# Tuning a nanobody against a bacterial nucleotidyltransferase-like protein

The starting design is a 117-residue nanobody with no settled position on its target, a bacterial nucleotidyltransferase-like protein. Every structure and effect on binding here is computed from a modelled interface, not measured.

Target sequence: MRERTEADDICQGAYNRALLDLILPAMRRAAKEAGYALTVHGSLNRDIDLVAVPWTEFNVWSKEALLDALVGAVRAVTGRCGSSGGWASKPHGRFAHILMAWCGESTANLDLSVVPAQEEDRP

Starting nanobody: QLQLVESGGGLVQAGGSLRLSCTASGSTNNMGWFRQGPGKEREFVAVILHSEGRTYYVDSVKGRFTISRDNAKNTLYLQMNSLKSEDTAVYYCAALRSPGPNDEEYWGKGTRVTVSS

Co-folded model of the target and the binder:
């Protein structure tokens, strides 16, 4: 297995940013419909890190319905997207899932973290 | 139209504190703080839901930042403690006018926070 170099980060980062510019508007619209604000985190040099946080007070969709909507939003733009693995628990009550997005034969991993619509830090 | 005006940004040394304010021109529902760092997309920082006071934070600020609101003053606050250089960004206030999944969200013009080493 080849070790990752600085050149790998630069190339993947450039691809990730270009792909994200293409798909993010549709993903944000889909997330908003599901009751979430969708934001981008991290450096983008390896994965595209996304966080969905409950934003509306009512009708916040389940994380499964949100995932389906986001996959659909990417497919509408590039023609191909899927999810792989399952939901993983993360610290602070979040859940994560990987989406794989293709543009042509190139691919990127979207690491989606979802903050559940649950009561946490109420005073 | 609802107007949001942020204030309280500035230059601060790492480890320091700042308190951001956002005054709304009228009644709001859910509100939040978002930020955009150099060369990055706008990211979630904290939100506070109106009806139950429920709060959510991005992991990188949890334990250091506190969102709160004063409904009598139509003002949202963000207390930022233990500031780090990666907190450098323009901070935006956002609000919903009414509950529900609709397009009526409002954004302020932002206030710049710079954290020096």

Numbering runs sequentially along each chain, without an antibody scheme. Mutations are made on the working design, the best so far.

## E105A

Would E105A change how the nanobody binds the target?

Prediction: Yes, it binds more weakly.

Alanine removes the charge and most of the length of binder Glu105, in the CDR3 loop. Neither version has a reliable placement, so contacts cannot explain the loss.

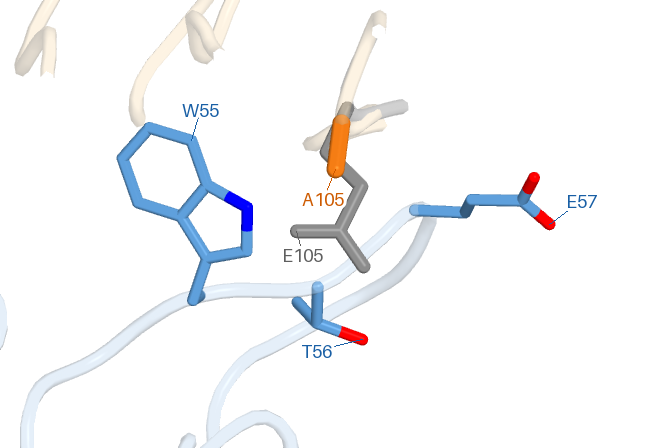
E105A near target Trp55, Thr56 and Glu57, with the old binder overlaid on the new pose (old side chain gray, new orange, target blue). Only one of the repeated predictions is pictured each time, with dashes for its possible hydrogen bonds; a bond that most other predictions lack is treated as absent in the text.

## E105S

Could E105S weaken the interaction?

Prediction: Yes, it likely does.

Serine keeps the position polar, but it is short and neutral. The pose remains uncertain, though the result suggests that polarity alone cannot replace glutamate.

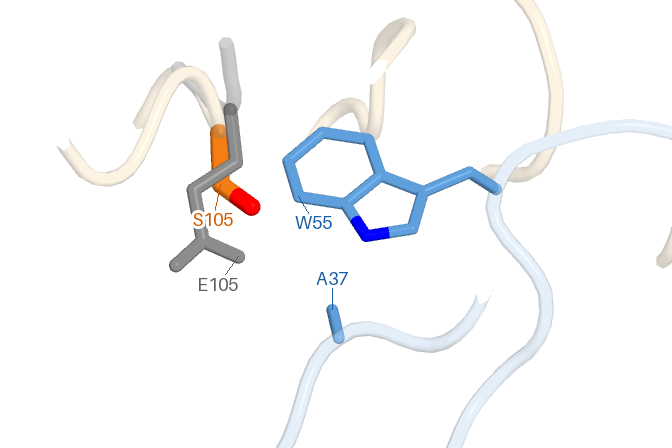
E105S near target Ala37 and Trp55, with the old binder overlaid on the new pose.

## A95R, P99L and E105N

Good or bad for binding: A95R, P99L and E105N together?

Prediction: Bad.

These mutations add a bulky positive residue at the base of CDR3, remove a rigid proline and replace the glutamate. With no dependable contacts, the loss cannot be traced to any one.

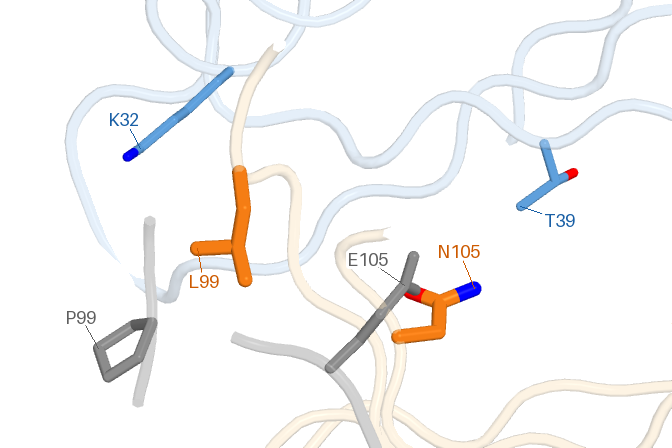
P99L and E105N with target Lys32 and Thr39, the old binder overlaid on the new pose.

## S51G

Does the S51G design hold the target more tightly?

Prediction: Seemingly not; its grip loosens.

Glycine strips the side chain from binder Ser51 and may make the CDR2 loop floppier. That is only an inference, since neither design docks convincingly.

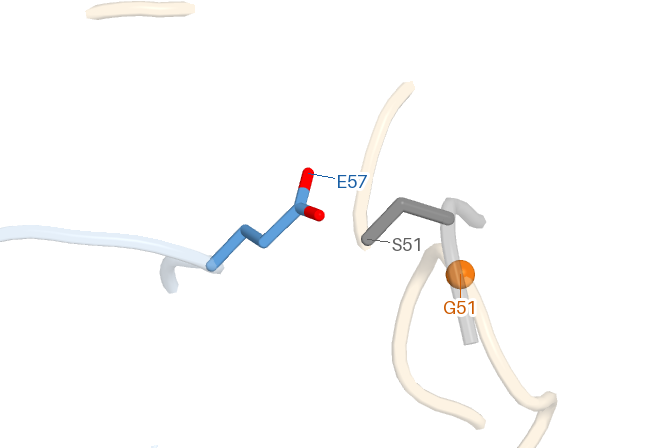
S51G beside target Glu57.

## D103S

Would D103S make any difference to binding?

Prediction: Yes, the nanobody binds more strongly.

A defined pose now appears, with the backbone of binder Ser103 hydrogen-bonding to Lys32 on a target helix. Aspartate has the same backbone, so this bond alone does not explain the gain; a smaller, neutral residue may help CDR3 settle. D103S joins the working design.

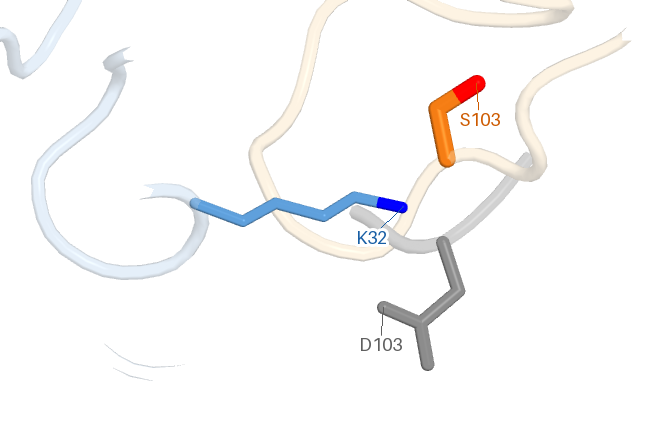
D103S beside target Lys32.

## E105H

Could E105H weaken the interaction?

Prediction: Yes, likely by a lot.

In the working design, binder Glu105 hydrogen-bonds to target Trp55. With histidine, the nanobody loses its clear placement. A carboxylate on a flexible arm is a good partner for tryptophan's ring NH, and histidine, like alanine and serine, probably cannot reproduce that geometry.

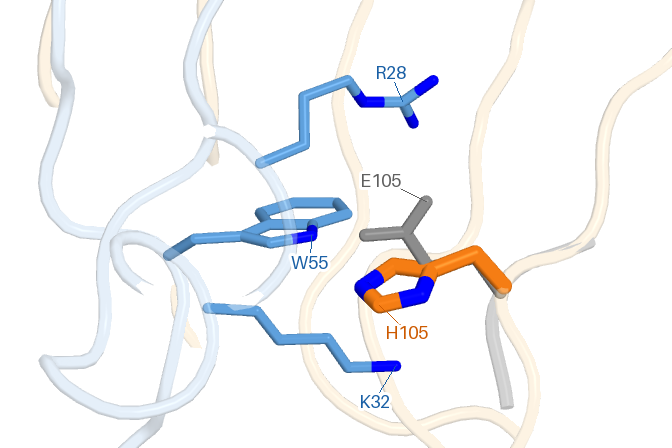
E105H overlaid on the earlier pose, with target Arg28, Lys32 and Trp55.

## R54K, Y56D and P101Q

Are R54K, Y56D and P101Q together good or bad for binding?

Prediction: Very bad.

Beforehand, binder Tyr56 lies against target Val53, Pro54, Val115 and Ala117. Binder Pro101 meets target Glu33, while binder Arg54 only grazes target Gln118 and Asp121. Afterwards, no reliable pose remains. Putting a charged aspartate on a hydrophobic patch is a plausible cause, but it is not tested alone.

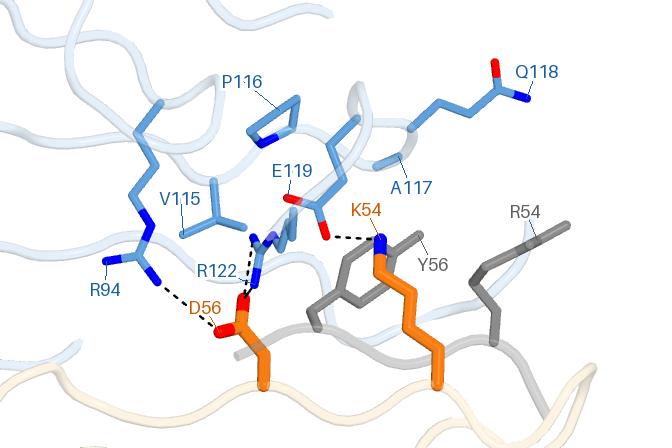
Y56D and R54K with target residues including Val115, Ala117 and Gln118.

## N30G, L96I and S103L

Does a design with N30G, L96I and S103L hold on more tightly?

Prediction: Seemingly not; its grip loosens sharply.

Binder Asn30 rests against target Trp55 and hydrogen-bonds to its backbone, binder Leu96 contacts target Trp55 and Thr56, and binder Ser103 bonds to target Lys32. Changing all three leaves the pose unresolved, and their separate effects are unknown.

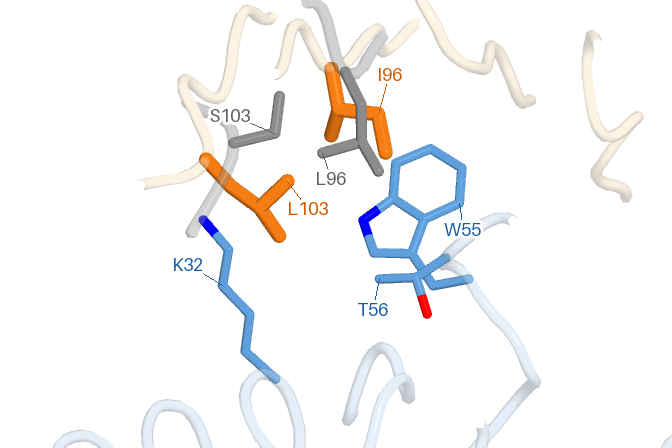
S103L and L96I overlaid on the earlier pose, with target Lys32, Trp55 and Thr56.

## G100Y

Would G100Y leave the nanobody binding any differently?

Prediction: Yes, more strongly.

Binder Gly100 only brushes target Thr56, whereas tyrosine lies against target Phe58 and Asn59. The ring probably covers loop surface that glycine leaves open.

Other contacts appear too: binder Pro99 makes a backbone-to-backbone hydrogen bond with target Phe58, binder Pro101 meets target Asn59, and binder Phe34 reaches target Trp55. G100Y is carried forward.

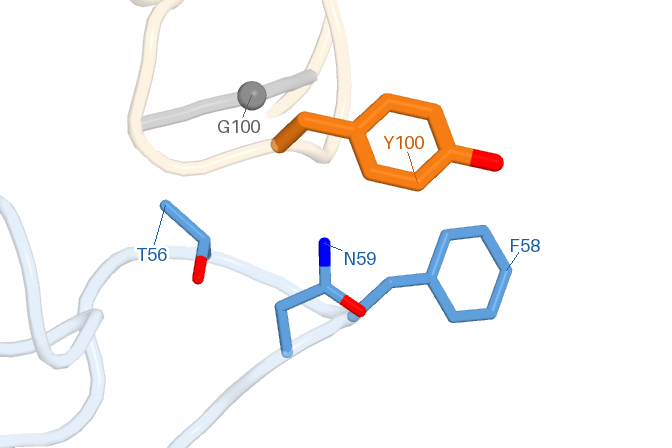
G100Y with target Thr56, Phe58 and Asn59.

## M31F, L96F and E105R

Could M31F, L96F and E105R weaken the interaction?

Prediction: Yes, probably severely.

All three original binder residues border target Trp55, Met31 only faintly, and binder Glu105 also leans on target Lys32. The new design has no trustworthy pose. Two added rings may crowd the tryptophan, and arginine may repel the lysine, but these effects cannot be separated.

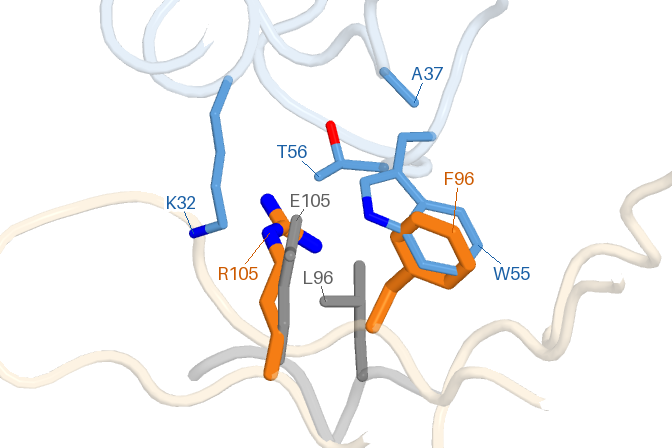
E105R and L96F overlaid on the earlier pose, with target Lys32, Ala37, Trp55 and Thr56.

## L96W

Good or bad for binding: L96W?

Prediction: Very bad.

Binder Leu96 fits against target Trp55 and Thr56, and this mutation alone is enough to lose the defined pose. The space probably suits leucine but cannot hold a rigid double ring.

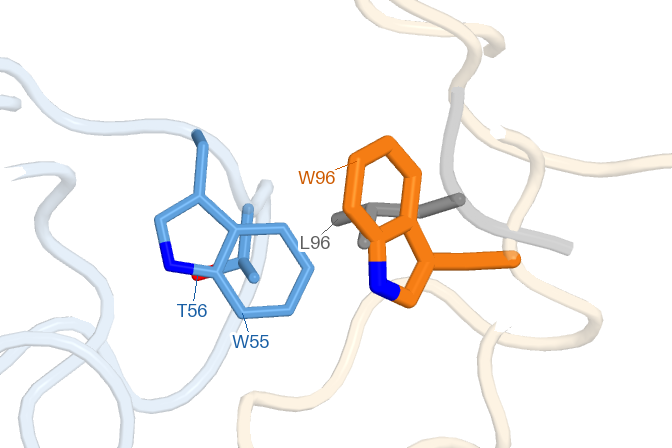
L96W with target Trp55 and Thr56.

## N30H, R54W and E105Q

Do N30H, R54W and E105Q tighten the nanobody's hold?

Prediction: Seemingly not; it becomes much looser.

In the working design, binder Arg54 forms a salt bridge with target Glu119 and bonds to the backbone of target Ala117, despite lying against the target's like-charged Arg122. Binder Asn30 and Glu105 both hydrogen-bond to target Trp55. The mutated nanobody cannot be placed reliably, perhaps because several polar links are disturbed at once.

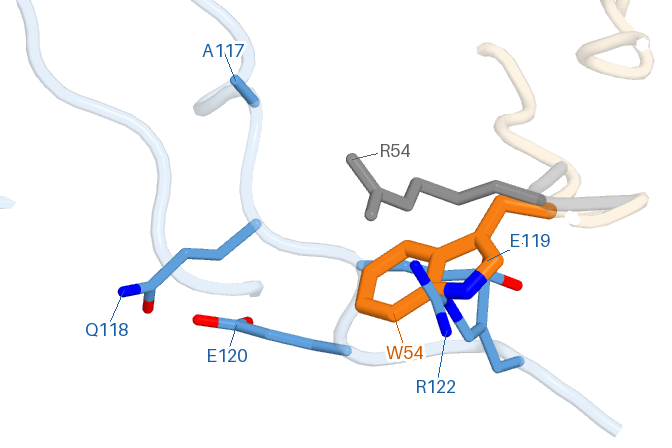
R54W overlaid on the earlier pose, with target residues including Ala117, Glu119 and Arg122.

## N30T, L49R and S51I

Would N30T, L49R and S51I alter binding?

Prediction: Yes, they strengthen it.

Binder Leu49 hardly reaches target Trp55 and Thr56, but arginine hydrogen-bonds to the backbones of target Thr56 and Glu57 and lies along the latter. Its length and multiple donors suit exposed loop carbonyls.

Binder Thr30 keeps the bond to the backbone of target Trp55 and adds packing there. Binder Ile51 trades a side-chain hydrogen bond to target Glu57 for packing against that residue and target Phe58. All three are carried forward, though this design cannot divide the credit.

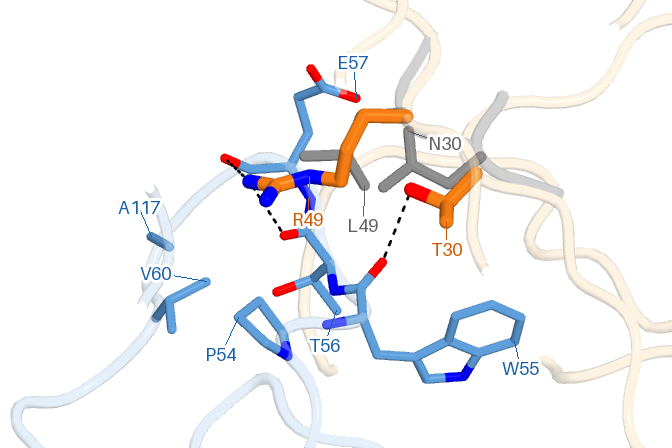
L49R and N30T with target residues including Trp55, Thr56 and Glu57.

## I51S

Could reverting with I51S weaken the interaction?

Prediction: Unlikely; it should stay similar.

Serine gives up isoleucine's packing but regains its side-chain bond to target Glu57, which binder Asn29 now also bonds to. The backbone bond from binder position 51 survives either way. The previous gain therefore seems to come from N30T, L49R or both. The working design keeps Ile51.

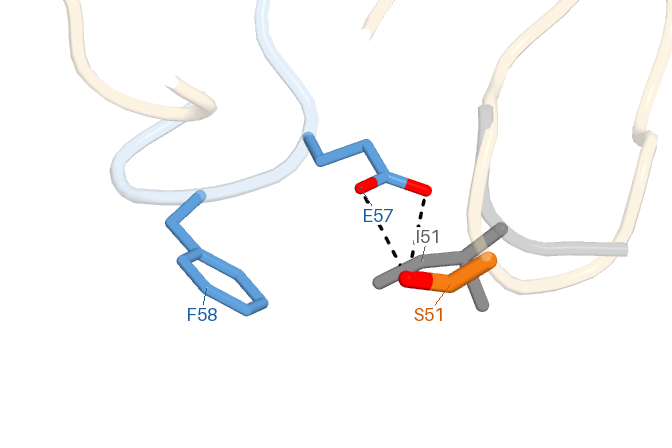
I51S with target Glu57 and Phe58.

## L96Q

Is L96Q good or bad for binding?

Prediction: Bad.

Glutamine still touches target Trp55 but loses leucine's contact with target Thr56. Target Lys32 also loses its bond to the backbone of binder Pro101 and its packing with binder Glu105. A polar amide seems to fill this spot poorly, unsettling the neighbouring loop.

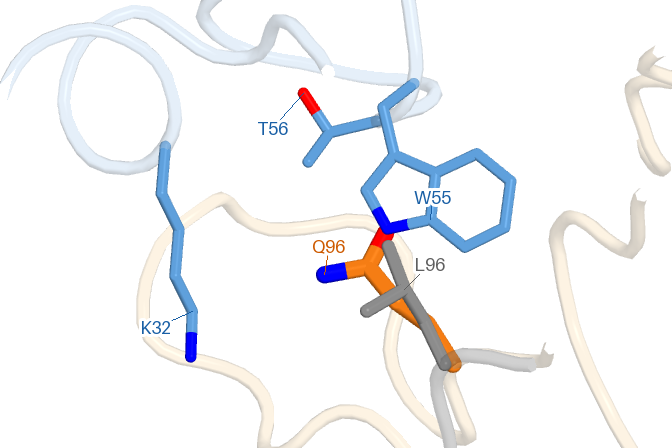
L96Q with target Lys32, Trp55 and Thr56.

## E52N

Does the E52N design hold on more tightly?

Prediction: Seemingly not; its grip stays similar.

Binder Glu52 has no consistent partner, and asparagine only skims target Glu57 and Glu120. Elsewhere, binder Asn29 gains a hydrogen bond to target Glu57, and the backbone of binder Arg42 gains one to target Arg28. Meanwhile, binder Val47 leaves target Val53, and binder Arg49 loses its bond to the backbone of target Glu57. These shifts may cancel, and E52N is not kept.

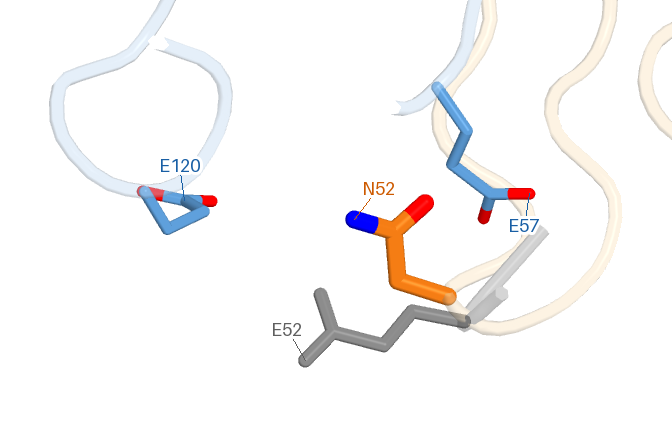
E52N with target Glu57 and Glu120.

## The resulting design

The best design carries N30T, L49R, S51I, G100Y and D103S. It has a well-defined modelled interface and is predicted to bind far better than the start.

Final nanobody: QLQLVESGGGLVQAGGSLRLSCTASGSTNTMGWFRQGPGKEREFVAVIRHIEGRTYYVDSVKGRFTISRDNAKNTLYLQMNSLKSEDTAVYYCAALRSPYPNSEEYWGKGTRVTVSS

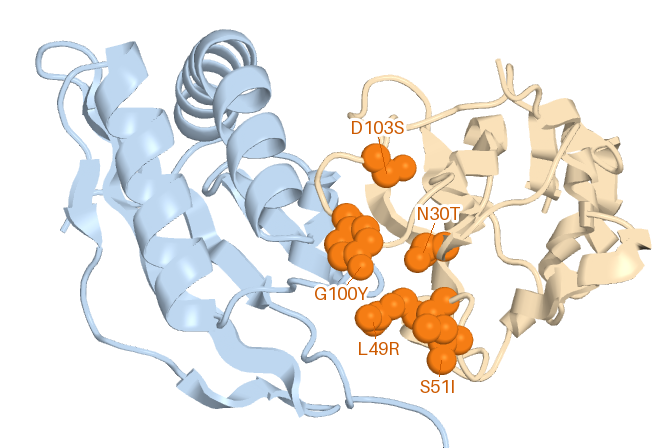
The whole complex, with the target pale blue, the binder pale orange and side chains that differ from the start as orange spheres.

## What this target wants

The predictions favor a binder that wraps the target loop from Trp55 to Asn59. Around target Trp55, they favor binder Leu96 for moderate hydrophobic bulk and Glu105 as a hydrogen-bond acceptor, supported by the binder's Thr30, Phe34, Val47 and Ala94. Further along, binder Tyr100 supplies an aromatic ring, Arg49 reaches the target backbone, and the binder's His50, Ile51 and Pro99 bond through their own backbones.

At the edges, the favored design has a small, neutral Ser103 beside target Lys32, and its Tyr56 covers the hydrophobic patch around target Val53 and Val115. Binder Phe44 rests on target Thr39 and Val53, and binder Asp59 forms a salt bridge with target Arg94, though neither is varied here.

Binder position 51 accepts serine or isoleucine, and position 52 glutamate or asparagine. The predictions argue against glycine at 51, very bulky or polar residues at 96, and giving up the glutamate at 105.